The target is a DUF4468 domain-containing protein from Bacteroidota.

Target sequence: MKVIQFIMLFTAYLSFGQNQTKENFVLENNQVYWQKVFPRENIQEDSLKSLFETIVLSKFKYSKLDEKQSWLSFDVADDAIDFKKYGGGNFSTGIFAKQAHLYRVVAEFKDNRYRVTISQIQNIDDKVNAVNEPFEEAVTKRGEAFYNSKVAEKGLAIMNTYFTEKFTIPQVYKKKESDW

Starting antibody Fv, numbered sequentially along each chain: VH: QVQLTESGPGLVAPSQSLSITCTVSGFSLTEAVIHWVRQPPGKGLEWLVVIILEDLKIYNSALKSRLSISKDNSKSQVFLKMNSLQTDDTAMYYCARLLFKSYWGQGTTLTVSS VL: DIELTQSPATLSVTPGDSVSLSCRASQSIYVNLHWYQQKSHESPRLLIKYVSLRQSGIPSRFSGSGSGTDFTLSINSVETEDFGMYFCQQNYEGYWTFGGGTKLEIK

Backbone model:
Amino acid sequence: MKVIQFIMLFTAYLSFGQNQTKENFVLENNQVYWQKVFPRENIQEDSLKSLFETIVLSKFKYSKLDEKQSWLSFDVADDAIDFKKYGGGNFSTGIFAKQAHLYRVVAEFKDNRYRVTISQIQNIDDKVNAVNEPFEEAVTKRGEAFYNSKVAEKGLAIMNTYFTEKFTIPQVYKKKESDW
Amino acid sequence: QVQLTESGPGLVAPSQSLSITCTVSGFSLTEAVIHWVRQPPGKGLEWLVVIILEDLKIYNSALKSRLSISKDNSKSQVFLKMNSLQTDDTAMYYCARLLFKSYWGQGTTLTVSS
Amino acid sequence: DIELTQSPATLSVTPGDSVSLSCRASQSIYVNLHWYQQKSHESPRLLIKYVSLRQSGIPSRFSGSGSGTDFTLSINSVETEDFGMYFCQQNYEGYWTFGGGTKLEIK
């Protein structure tokens, strides 16, 4: 089943009347997902997918990997952001941006571009027997609108910068350290 | 049709240097990910190095001091160089795309013998 | 470095038998485990990637399972064309290693 195609078509219809976007996060049908198109000139679909698998995918502890000709998907079980690296503070940043997350990633590939969709985002509560919090509960008023507080908006901006960085295939790798 | 073809010197004396060429066709080398893998006679596969884009190169840590990889996009060629050859470097040498639409060359044999 | 240990080193079977080949990683590699087949005088061929994703043109009698550190390649009803070497390979955290191989031979 191509969940990506269904989401794409459904998003197009719904974004006309009810969608809100903040920092590449899209609120649609009481659910929040992150979506960004990454352009890259002079590269074919197959090469983009190969670079994504080699460079981007290696940055994750993933499971449930599936792939087809023009897409791949995987689950991330525990992804924590060093929010201070991205300008956050202990008291100025929404708690959701300081938590670890789990989510589903779908990457789609075409000549000269790829698109990443992060969905089913949950905030991890590390207490014993705690239930993880749906991301929508932390960032929206009842799934109807994003919170407009400065603390929440900073949290989304931090996560947007982090995800953008994580999913970028660099144009030119200049090796300054042997971290790879 | 994707194709990779290795070429090398065949026989080399110990302590000398190896240079092996991988010529590719059917895809653009500029954005490709190319590996070198070797197989000593009667033994398993040993990963040597990958080149990703122009300047990201990841080497087998045990061989890092003796290996280098480079490419010439205009000639569709990837080059493997290995210094200070020993007899245990005798192997079949392959260039390959490993995971996404895996393609392997036919290999070229290197014998290191006095 | 992450080591991959394959067992058994040699597996002697009669065509029609079903077999399992083991690959064990020295640390968790999650699902970053791939299987190659190499027949005599041929280059390796990718059979299965990411544990269980069978490649195009690979017969359905080949299947893979496992996660973390323990992985299995299963061949249901071995055919004469299946004899040869089988290697597991991992690429966790941007570094590549191969297992030592299992030889599948006719009994």
């Amino acid at each position: 089943m191509k969940v990506i195609q269904f989401i794409m078509l459904f998003t197009a219809y719904l974004s006309f009347g009810q969608n809100q976007t903040k920092e590449n996060f899209v609120l649609e049908n009481n659910q929040v997902y992150w979506q960004k198109v990454f352009p890259r000139e002079n590269i074919q679909e197959d090469s983009l997918k190969s670079l994504f698998e080699t460079i981007v995918l290696s940055k994750f502890k993933y499971s449930k990997l599936d792939e087809k000709q023009s897409w791949l998907s995987f689950d991330v079980a525990d992804d924590a952001i060093d929010f201070k690296k991205y300008g956050g503070g202990n008291f100025s940043t929404g708690i959701f941006a300081k938590q670890a997350h789990l989510y589903r990633v779908v990457a789609e590939f075409k000549d000269n571009r790829y698109r990443v969709t992060i969905s089913q985002i949950q905030n991890i509560d590390d207490k014993v027997n705690a239930v993880n919090e749906p991301f929508e509960e932390a960032v929206t008023k009842r799934g109807e609108a994003f919170y407009n507080s400065k603390v929440a908006e900073k949290g989304l901006a931090i996560m947007n910068t982090y995800f953008t960085e994580k999913f970028t295939i660099p144009q030119v790798y200049k090796k300054k350290e042997s971290d790879w | 049709q994707v194709q990779l073809t290795e070429s090398g010197p065949g026989l080399v004396a110990p302590s000398q240097s190896l240079s092996i060429t991988c010529t590719v066709s059917g895809f653009s080398l500029t954005e490709a990910v190319i590996h070198w893998v070797r197989q000593p006679p009667g033994k398993g596969l040993e990963w040597l190095v990958v080149i990703i884009l122009e300047d990201l190169k990841i080497y087998n840590s045990a061989l890092k001091s003796r290996l280098s990889i480079s490419k010439d996009n205009s000639k569709s060629q990837v080059f493997l160089k290995m210094n200070s050859l020993q007899t245990d470097d005798t192997a079949m040498y392959y260039c390959a795309r490993l995971l996404f639409k895996s393609y392997w060359g036919q290999g070229t044999t290197l014998t290191v013998s006095s | 470095d992450i080591e991959l240990t394959q067992s058994p080193a040699t597996l002697s079977v009669t065509p029609g038998d079903s077999v399992s080949l083991s690959c064990r990683a020295s640390q968790s590699i999650y699902v970053n485990l791939h299987w190659y087949q190499q027949k005599s005088h041929e280059s390796p061929r990718l059979l299965i990637k990411y544990v269980s994703l069978r490649q195009s043109g690979i017969p359905s009698r080949f299947s893979g399972s496992g996660s973390g550190t323990d992985f299995t390649l299963s061949i249901n009803s071995v055919e004469t064309e299946d004899f040869g070497m089988y290697f597991c390979q991992q690429n966790y955290e941007g570094y590549w290693t191969f297992g030592g191989g299992t030889k599948l031979e006719i009994k």

All structures and outcomes here are computed, with no binding measurement behind them.

## Light-chain Asn32

Asn32, in CDR-L1, hydrogen-bonds to the target's Tyr62 and rests against it. What happens with alanine in its place?

The result is a large predicted gain, and this becomes the best design so far. Ala32 only grazes Tyr62, while light-chain Val31 picks up the target's Ser63. A smaller side chain may let the loop settle better, outweighing the lost hydrogen bond.

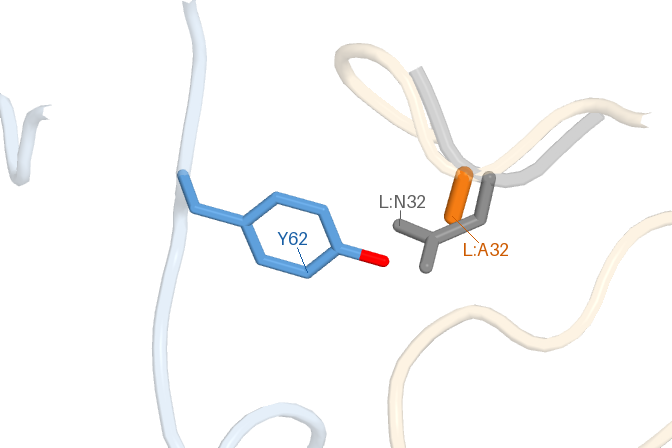
Alanine in place of light-chain Asn32 beside Tyr62, with old side chains gray, new ones orange and target residues blue. Throughout, dashed lines are the polar contacts of just the one model drawn; a bond that most other predictions lack is treated as absent in the text.

## Heavy-chain Val33, light-chain Tyr50 and Asn91

Heavy-chain Val33 (CDR-H1) contacts the target's Thr54. Light-chain Tyr50 (CDR-L2) covers its Leu57, Tyr62 and Leu65, and Asn91 (CDR-L3) brushes Tyr62. How do isoleucine, leucine and aspartate fare in their respective places?

Predicted affinity is far lower, and the swaps are dropped. No reliable pose emerges. Losing Tyr50's broad ring from a hydrophobic patch is one possible cause.

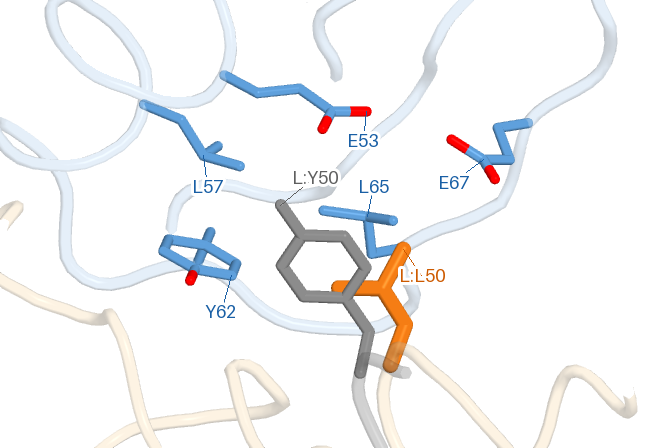
Leucine in place of light-chain Tyr50, overlaid on the earlier pose near target Leu57, Tyr62 and Leu65.

## Heavy-chain Leu53 and Phe100, light-chain Val31

Heavy-chain Leu53 (CDR-H2) meets the target's Leu51, Pro170 and Val172, and Phe100 (CDR-H3) its Asp46, Lys49 and Ser50. Light-chain Val31 (CDR-L1) touches target Tyr62 and Ser63. What if phenylalanine replaces Leu53 and leucine replaces the other two?

The trio is predicted to be very damaging and is discarded. Phe53 trades Pro170 and Val172 for Ile55, Leu100 loses Lys49, and Leu31 adds Leu65. The pose shifts, bringing light-chain Lys49 near the target's Lys49, where like charges may repel.

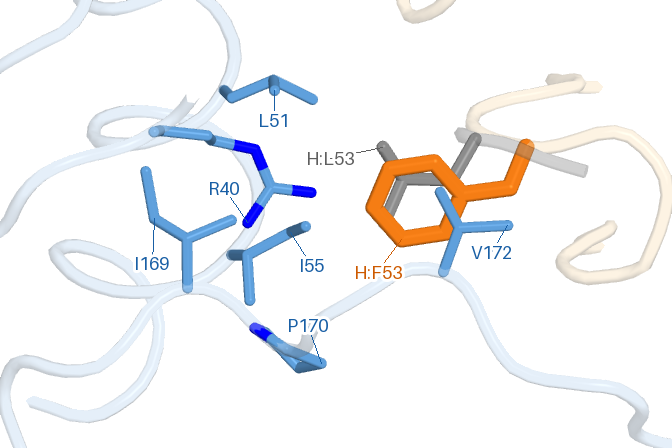
Phenylalanine in place of heavy-chain Leu53, with target Leu51, Ile55, Pro170 and Val172.

## Light-chain Leu53

This CDR-L2 leucine lies against the target's Leu65 and Asp66. How does methionine do in its place?

It brings a predicted loss, so leucine stays. Met53 keeps both contacts and adds target Glu67, so the contacts do not explain the decline.

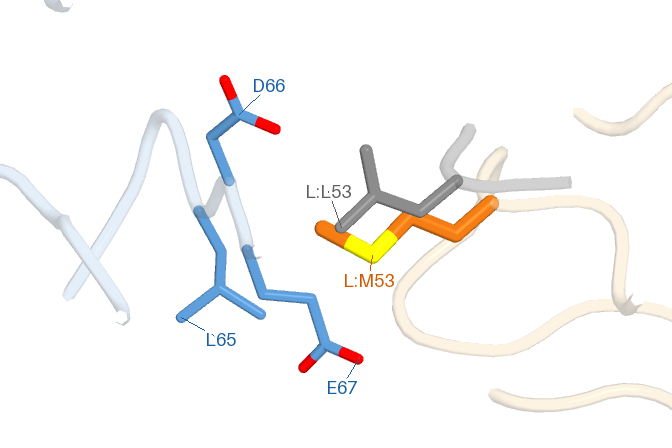
Methionine in place of light-chain Leu53, with target Leu65, Asp66 and Glu67.

## Heavy-chain Leu56

Leu56, in CDR-H2, leans on the target's Ile55. What does arginine in its place do?

The swap is predicted to be tolerated, without displacing the best design so far. Arg56 only skims target Ile55 and Pro170, suggesting that this position contributes little.

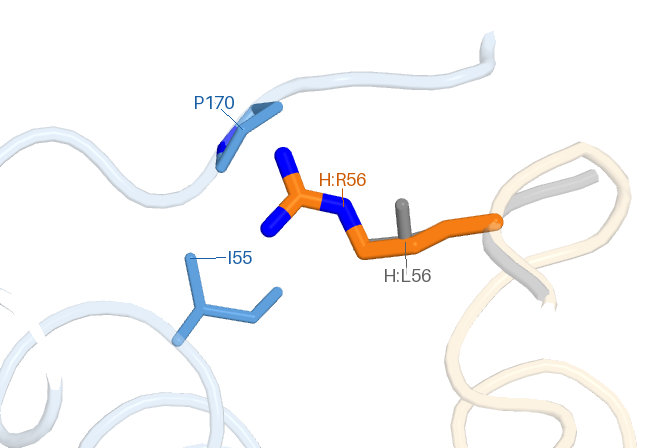
Arginine in place of heavy-chain Leu56, with target Ile55 and Pro170.

## Light-chain Tyr30 and Leu53

Tyr30 (CDR-L1) lies along the target's Lys61, and Leu53 against its Leu65 and Asp66. What follows from asparagine in place of Tyr30 and isoleucine in place of Leu53?

A large predicted loss rules the pair out. Asn30 leaves Lys61 and hydrogen-bonds to the target's Tyr62 backbone, while Ile53 touches only target Glu67. Lost packing at either site could be responsible.

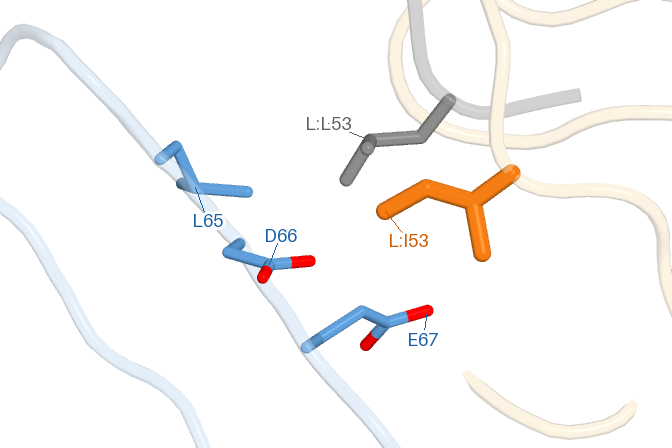
Isoleucine in place of light-chain Leu53, with target Leu65, Asp66 and Glu67.

## Heavy-chain Leu56 and Phe100, light-chain Asn91

Heavy-chain Leu56 touches the target's Ile55, and Phe100 its Asp46, Lys49 and Ser50. Light-chain Asn91 grazes target Tyr62. What about phenylalanine, glycine and serine in their respective places?

Predicted affinity is about unchanged, and nothing is kept. Phe56 makes no lasting contact and Ser91 remains marginal. The backbones of heavy-chain Gly100 and Leu99 hydrogen-bond to target Glu53 and Ser50, respectively, and heavy-chain Arg97 takes over Lys101's salt bridge to target Asp46. These polar contacts may offset the missing ring.

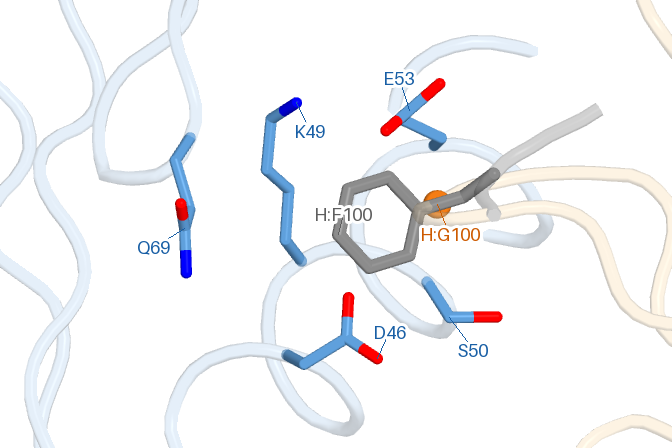
Glycine in place of heavy-chain Phe100, with target Asp46, Lys49, Ser50 and Glu53.

## Light-chain Tyr30

What happens with glutamine alone in place of Tyr30, the ring against the target's Lys61?

Predicted affinity is lower, so tyrosine remains. Gln30 still touches Lys61 and hydrogen-bonds to the target's Tyr62 backbone, but light-chain Val31 loses target Ser63. A flat ring probably suits lysine's long hydrocarbon stem better than a flexible amide does.

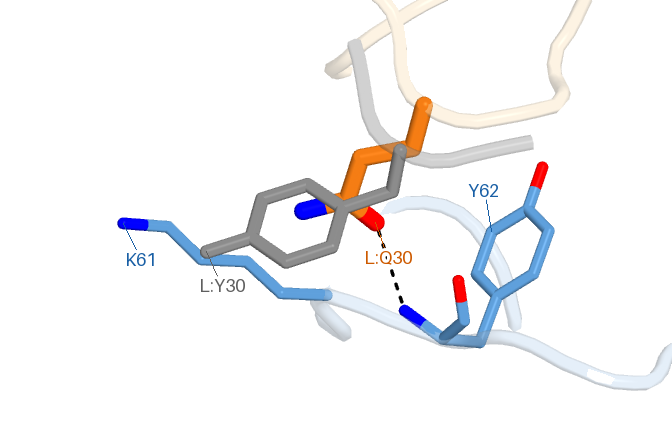
Glutamine in place of light-chain Tyr30, with target Lys61 and Tyr62.

## Heavy-chain Val33 and Lys101, light-chain Tyr92

Heavy-chain Val33 contacts the target's Thr54, and Lys101 (CDR-H3) forms a salt bridge with its Asp46. Light-chain Tyr92 (CDR-L3) skims target Phe60 and Lys61. How do proline, phenylalanine and methionine fare in their respective places?

Together they are predicted to be very damaging and are set aside. Pro33 adds target Leu51 and Met92 rests on Lys61. Phe101 touches Asp46 but cannot pair with its charge, a plausible though unisolated cause.

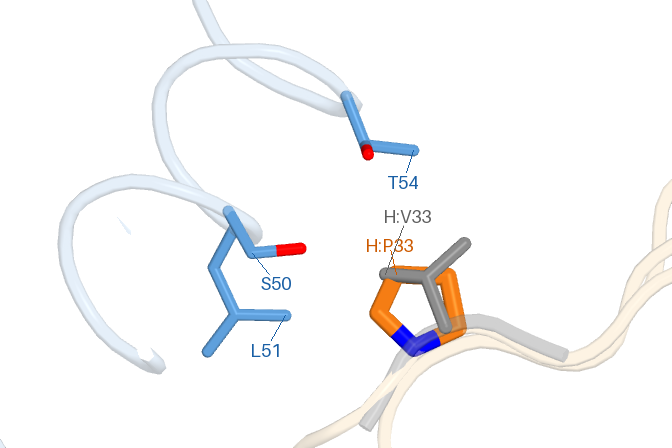
Proline in place of heavy-chain Val33, with target Ser50, Leu51 and Thr54.

## Heavy-chain Val33, light-chain Tyr30 and Val31

Heavy-chain Val33 sits on the target's Thr54, while light-chain Tyr30 and Val31 line its loop from Lys61 to Ser63. What comes of lysine, tryptophan and tyrosine in their respective places?

The predicted loss is large, and none is retained. The complex has no dependable pose. All three side chains are bigger, so crowding is a reasonable guess.

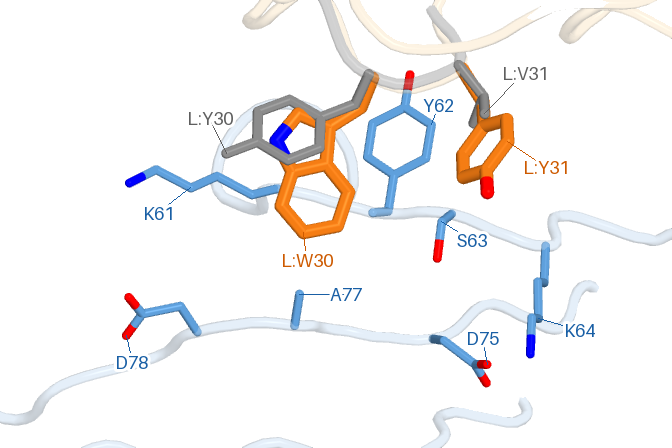
Tryptophan and tyrosine in place of light-chain Tyr30 and Val31, overlaid on the earlier pose near target Lys61, Tyr62 and Ser63.

## Heavy-chain Glu31, light-chain Val31

Heavy-chain Glu31 (CDR-H1) touches the target's Ile43, and light-chain Val31 its Tyr62 and Ser63. What about tyrosine in place of Glu31 and alanine in place of Val31?

The pair is predicted to be advantageous and joins the best design so far. Tyr31 spans target Ile43, Ser47 and Leu51, a largely hydrophobic surface likely to prefer a ring to a charge. Ala31 forms a backbone-to-backbone hydrogen bond with Tyr62, perhaps because it can approach more closely. Either swap could carry the gain.

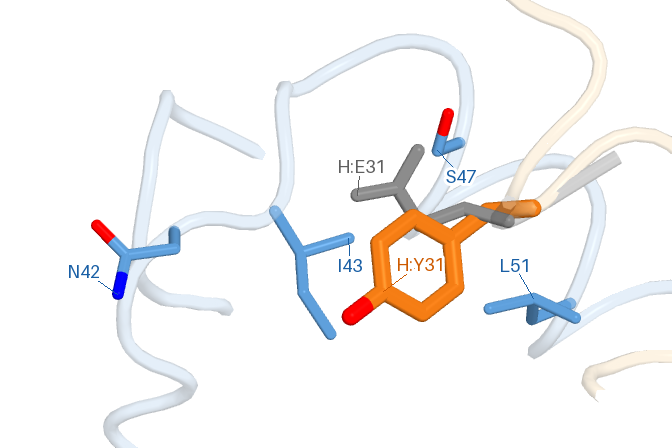
Tyrosine in place of heavy-chain Glu31, with target Ile43, Ser47 and Leu51.

## Light-chain Glu93

Glu93, in CDR-L3, makes only glancing contact with the target's Ser58. Does glycine in its place matter?

The swap is predicted to be neutral and is not adopted. Gly93 hydrogen-bonds to Ser58 backbone to backbone, but added flexibility may cancel the benefit.

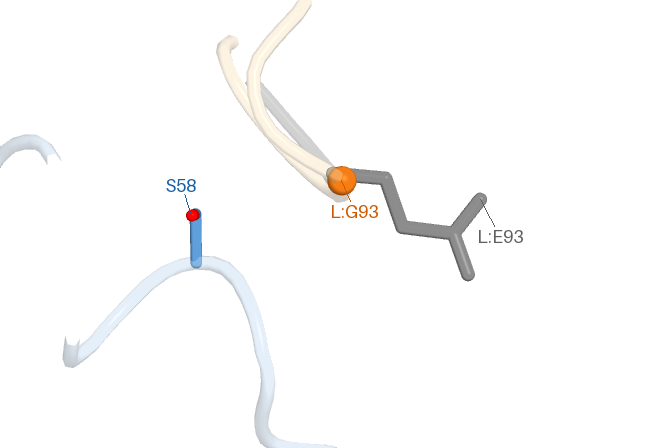
Glycine in place of light-chain Glu93, with target Ser58.

## Heavy-chain Val33 and Phe100, light-chain Trp96

Heavy-chain Val33 and light-chain Trp96 (CDR-L3) both contact the target's Thr54, while heavy-chain Phe100 covers its Asp46, Lys49 and Ser50. What follows from proline in place of Val33, tyrosine in place of Trp96 and histidine in place of Phe100?

Predicted affinity is higher, and all three carry forward. Pro33 keeps Thr54, which Tyr96 hardly reaches. His100 preserves the old packing and adds hydrogen bonds to target Asp46 and Glu53. A polar ring plausibly suits this charged helix face, though the credit cannot be divided.

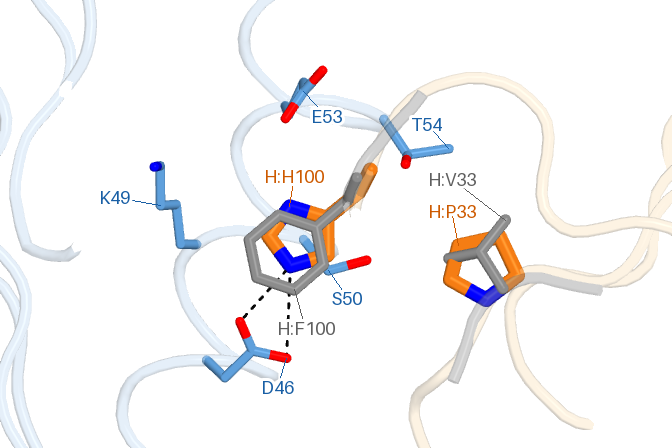
Histidine and proline in place of heavy-chain Phe100 and Val33, with target Asp46, Ser50, Glu53 and Thr54.

## Light-chain Tyr30 and Tyr92

Tyr30 rests on the target's Lys61, and Tyr92 brushes its Phe60 and Lys61. How do aspartate in place of Tyr30 and arginine in place of Tyr92 fare?

They bring a large predicted loss, so both tyrosines stay. Asp30 touches Lys61 without a salt bridge, and Arg92 hydrogen-bonds to the target backbone at Ser58 and Phe60. Polar contacts again seem a poor substitute for aromatic ones here.

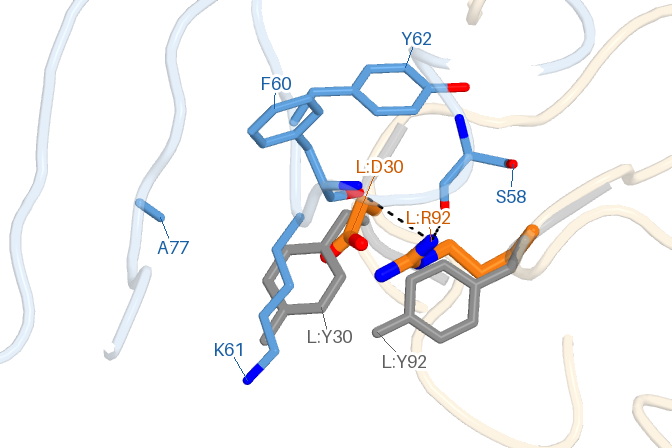
Aspartate and arginine in place of light-chain Tyr30 and Tyr92, with target Ser58, Phe60 and Lys61.

## Heavy-chain Pro33

Pro33 sits against the target's Thr54. What does leucine in its place do?

It is predicted to be damaging, and proline stays. Leu33 also contacts Thr54, so the contacts offer no explanation. Space may be tight, since variants with isoleucine or lysine here also fared poorly.

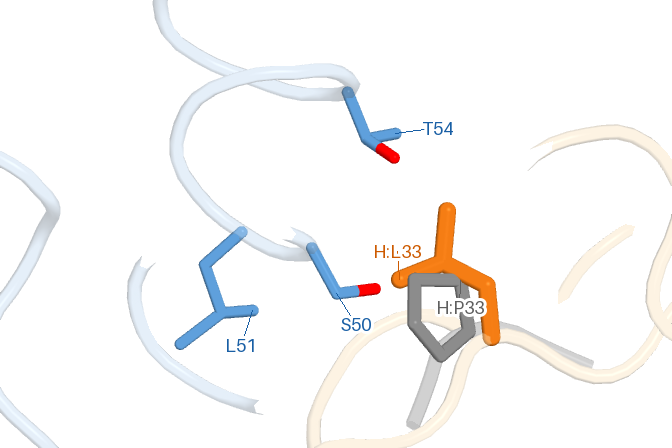
Leucine in place of heavy-chain Pro33, with target Ser50, Leu51 and Thr54.

## Heavy-chain Lys101, light-chain Asn91

Heavy-chain Lys101 pairs with the target's Asp46, and light-chain Asn91 grazes its Tyr62. What about arginine in place of Lys101 and aspartate in place of Asn91?

Both together are predicted to be tolerated, and the best design so far stands. Arg101 preserves the salt bridge, and Asp91 only skims target Ser58 and Tyr62, which probably explains the even result.

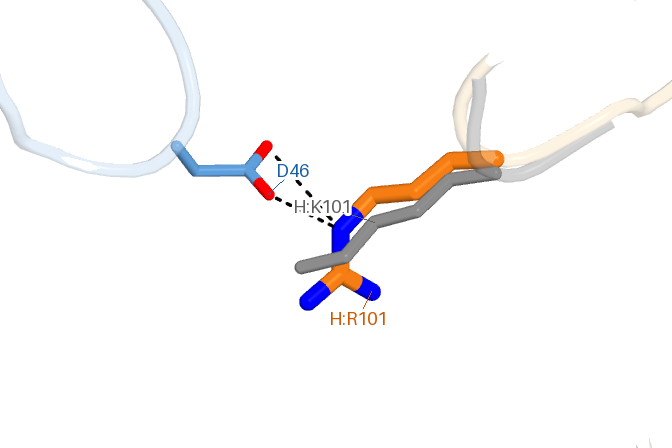
Arginine in place of heavy-chain Lys101, with target Asp46.

## What the target wants

The overall best design carries heavy-chain Tyr31, Pro33 and His100 with light-chain Ala31, Ala32 and Tyr96. Its predicted affinity is far higher than the starting design's.

Final sequence: VH: QVQLTESGPGLVAPSQSLSITCTVSGFSLTYAPIHWVRQPPGKGLEWLVVIILEDLKIYNSALKSRLSISKDNSKSQVFLKMNSLQTDDTAMYYCARLLHKSYWGQGTTLTVSS VL: DIELTQSPATLSVTPGDSVSLSCRASQSIYAALHWYQQKSHESPRLLIKYVSLRQSGIPSRFSGSGSGTDFTLSINSVETEDFGMYFCQQNYEGYYTFGGGTKLEIK

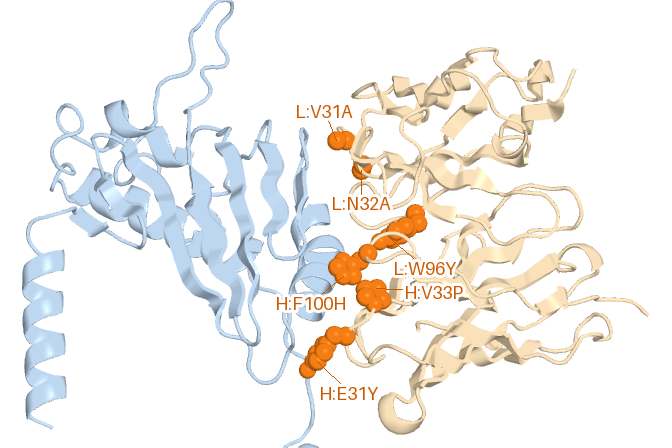
The final complex, with the target pale blue, the binder pale orange and side chains that differ from the start as orange spheres.

Along the target's helix, the predictions favor a ring at heavy-chain 31 over Ile43 and Leu51, a compact residue at heavy-chain 33 against Thr54, a polar ring at heavy-chain 100 by Asp46 and Glu53, and a positive charge near Asp46. Several of these preferences rest on combined swaps.

Around the target's Lys61 to Leu65, they favor tyrosine at light-chain 30 and 50, small residues at light-chain 31 and 32, and leucine at light-chain 53. Heavy-chain 56 and light-chain 91 and 93 appear more forgiving. The predictions argue against bulk at heavy-chain 33 or light-chain 31, and against giving up light-chain Tyr30's ring for a hydrogen bond.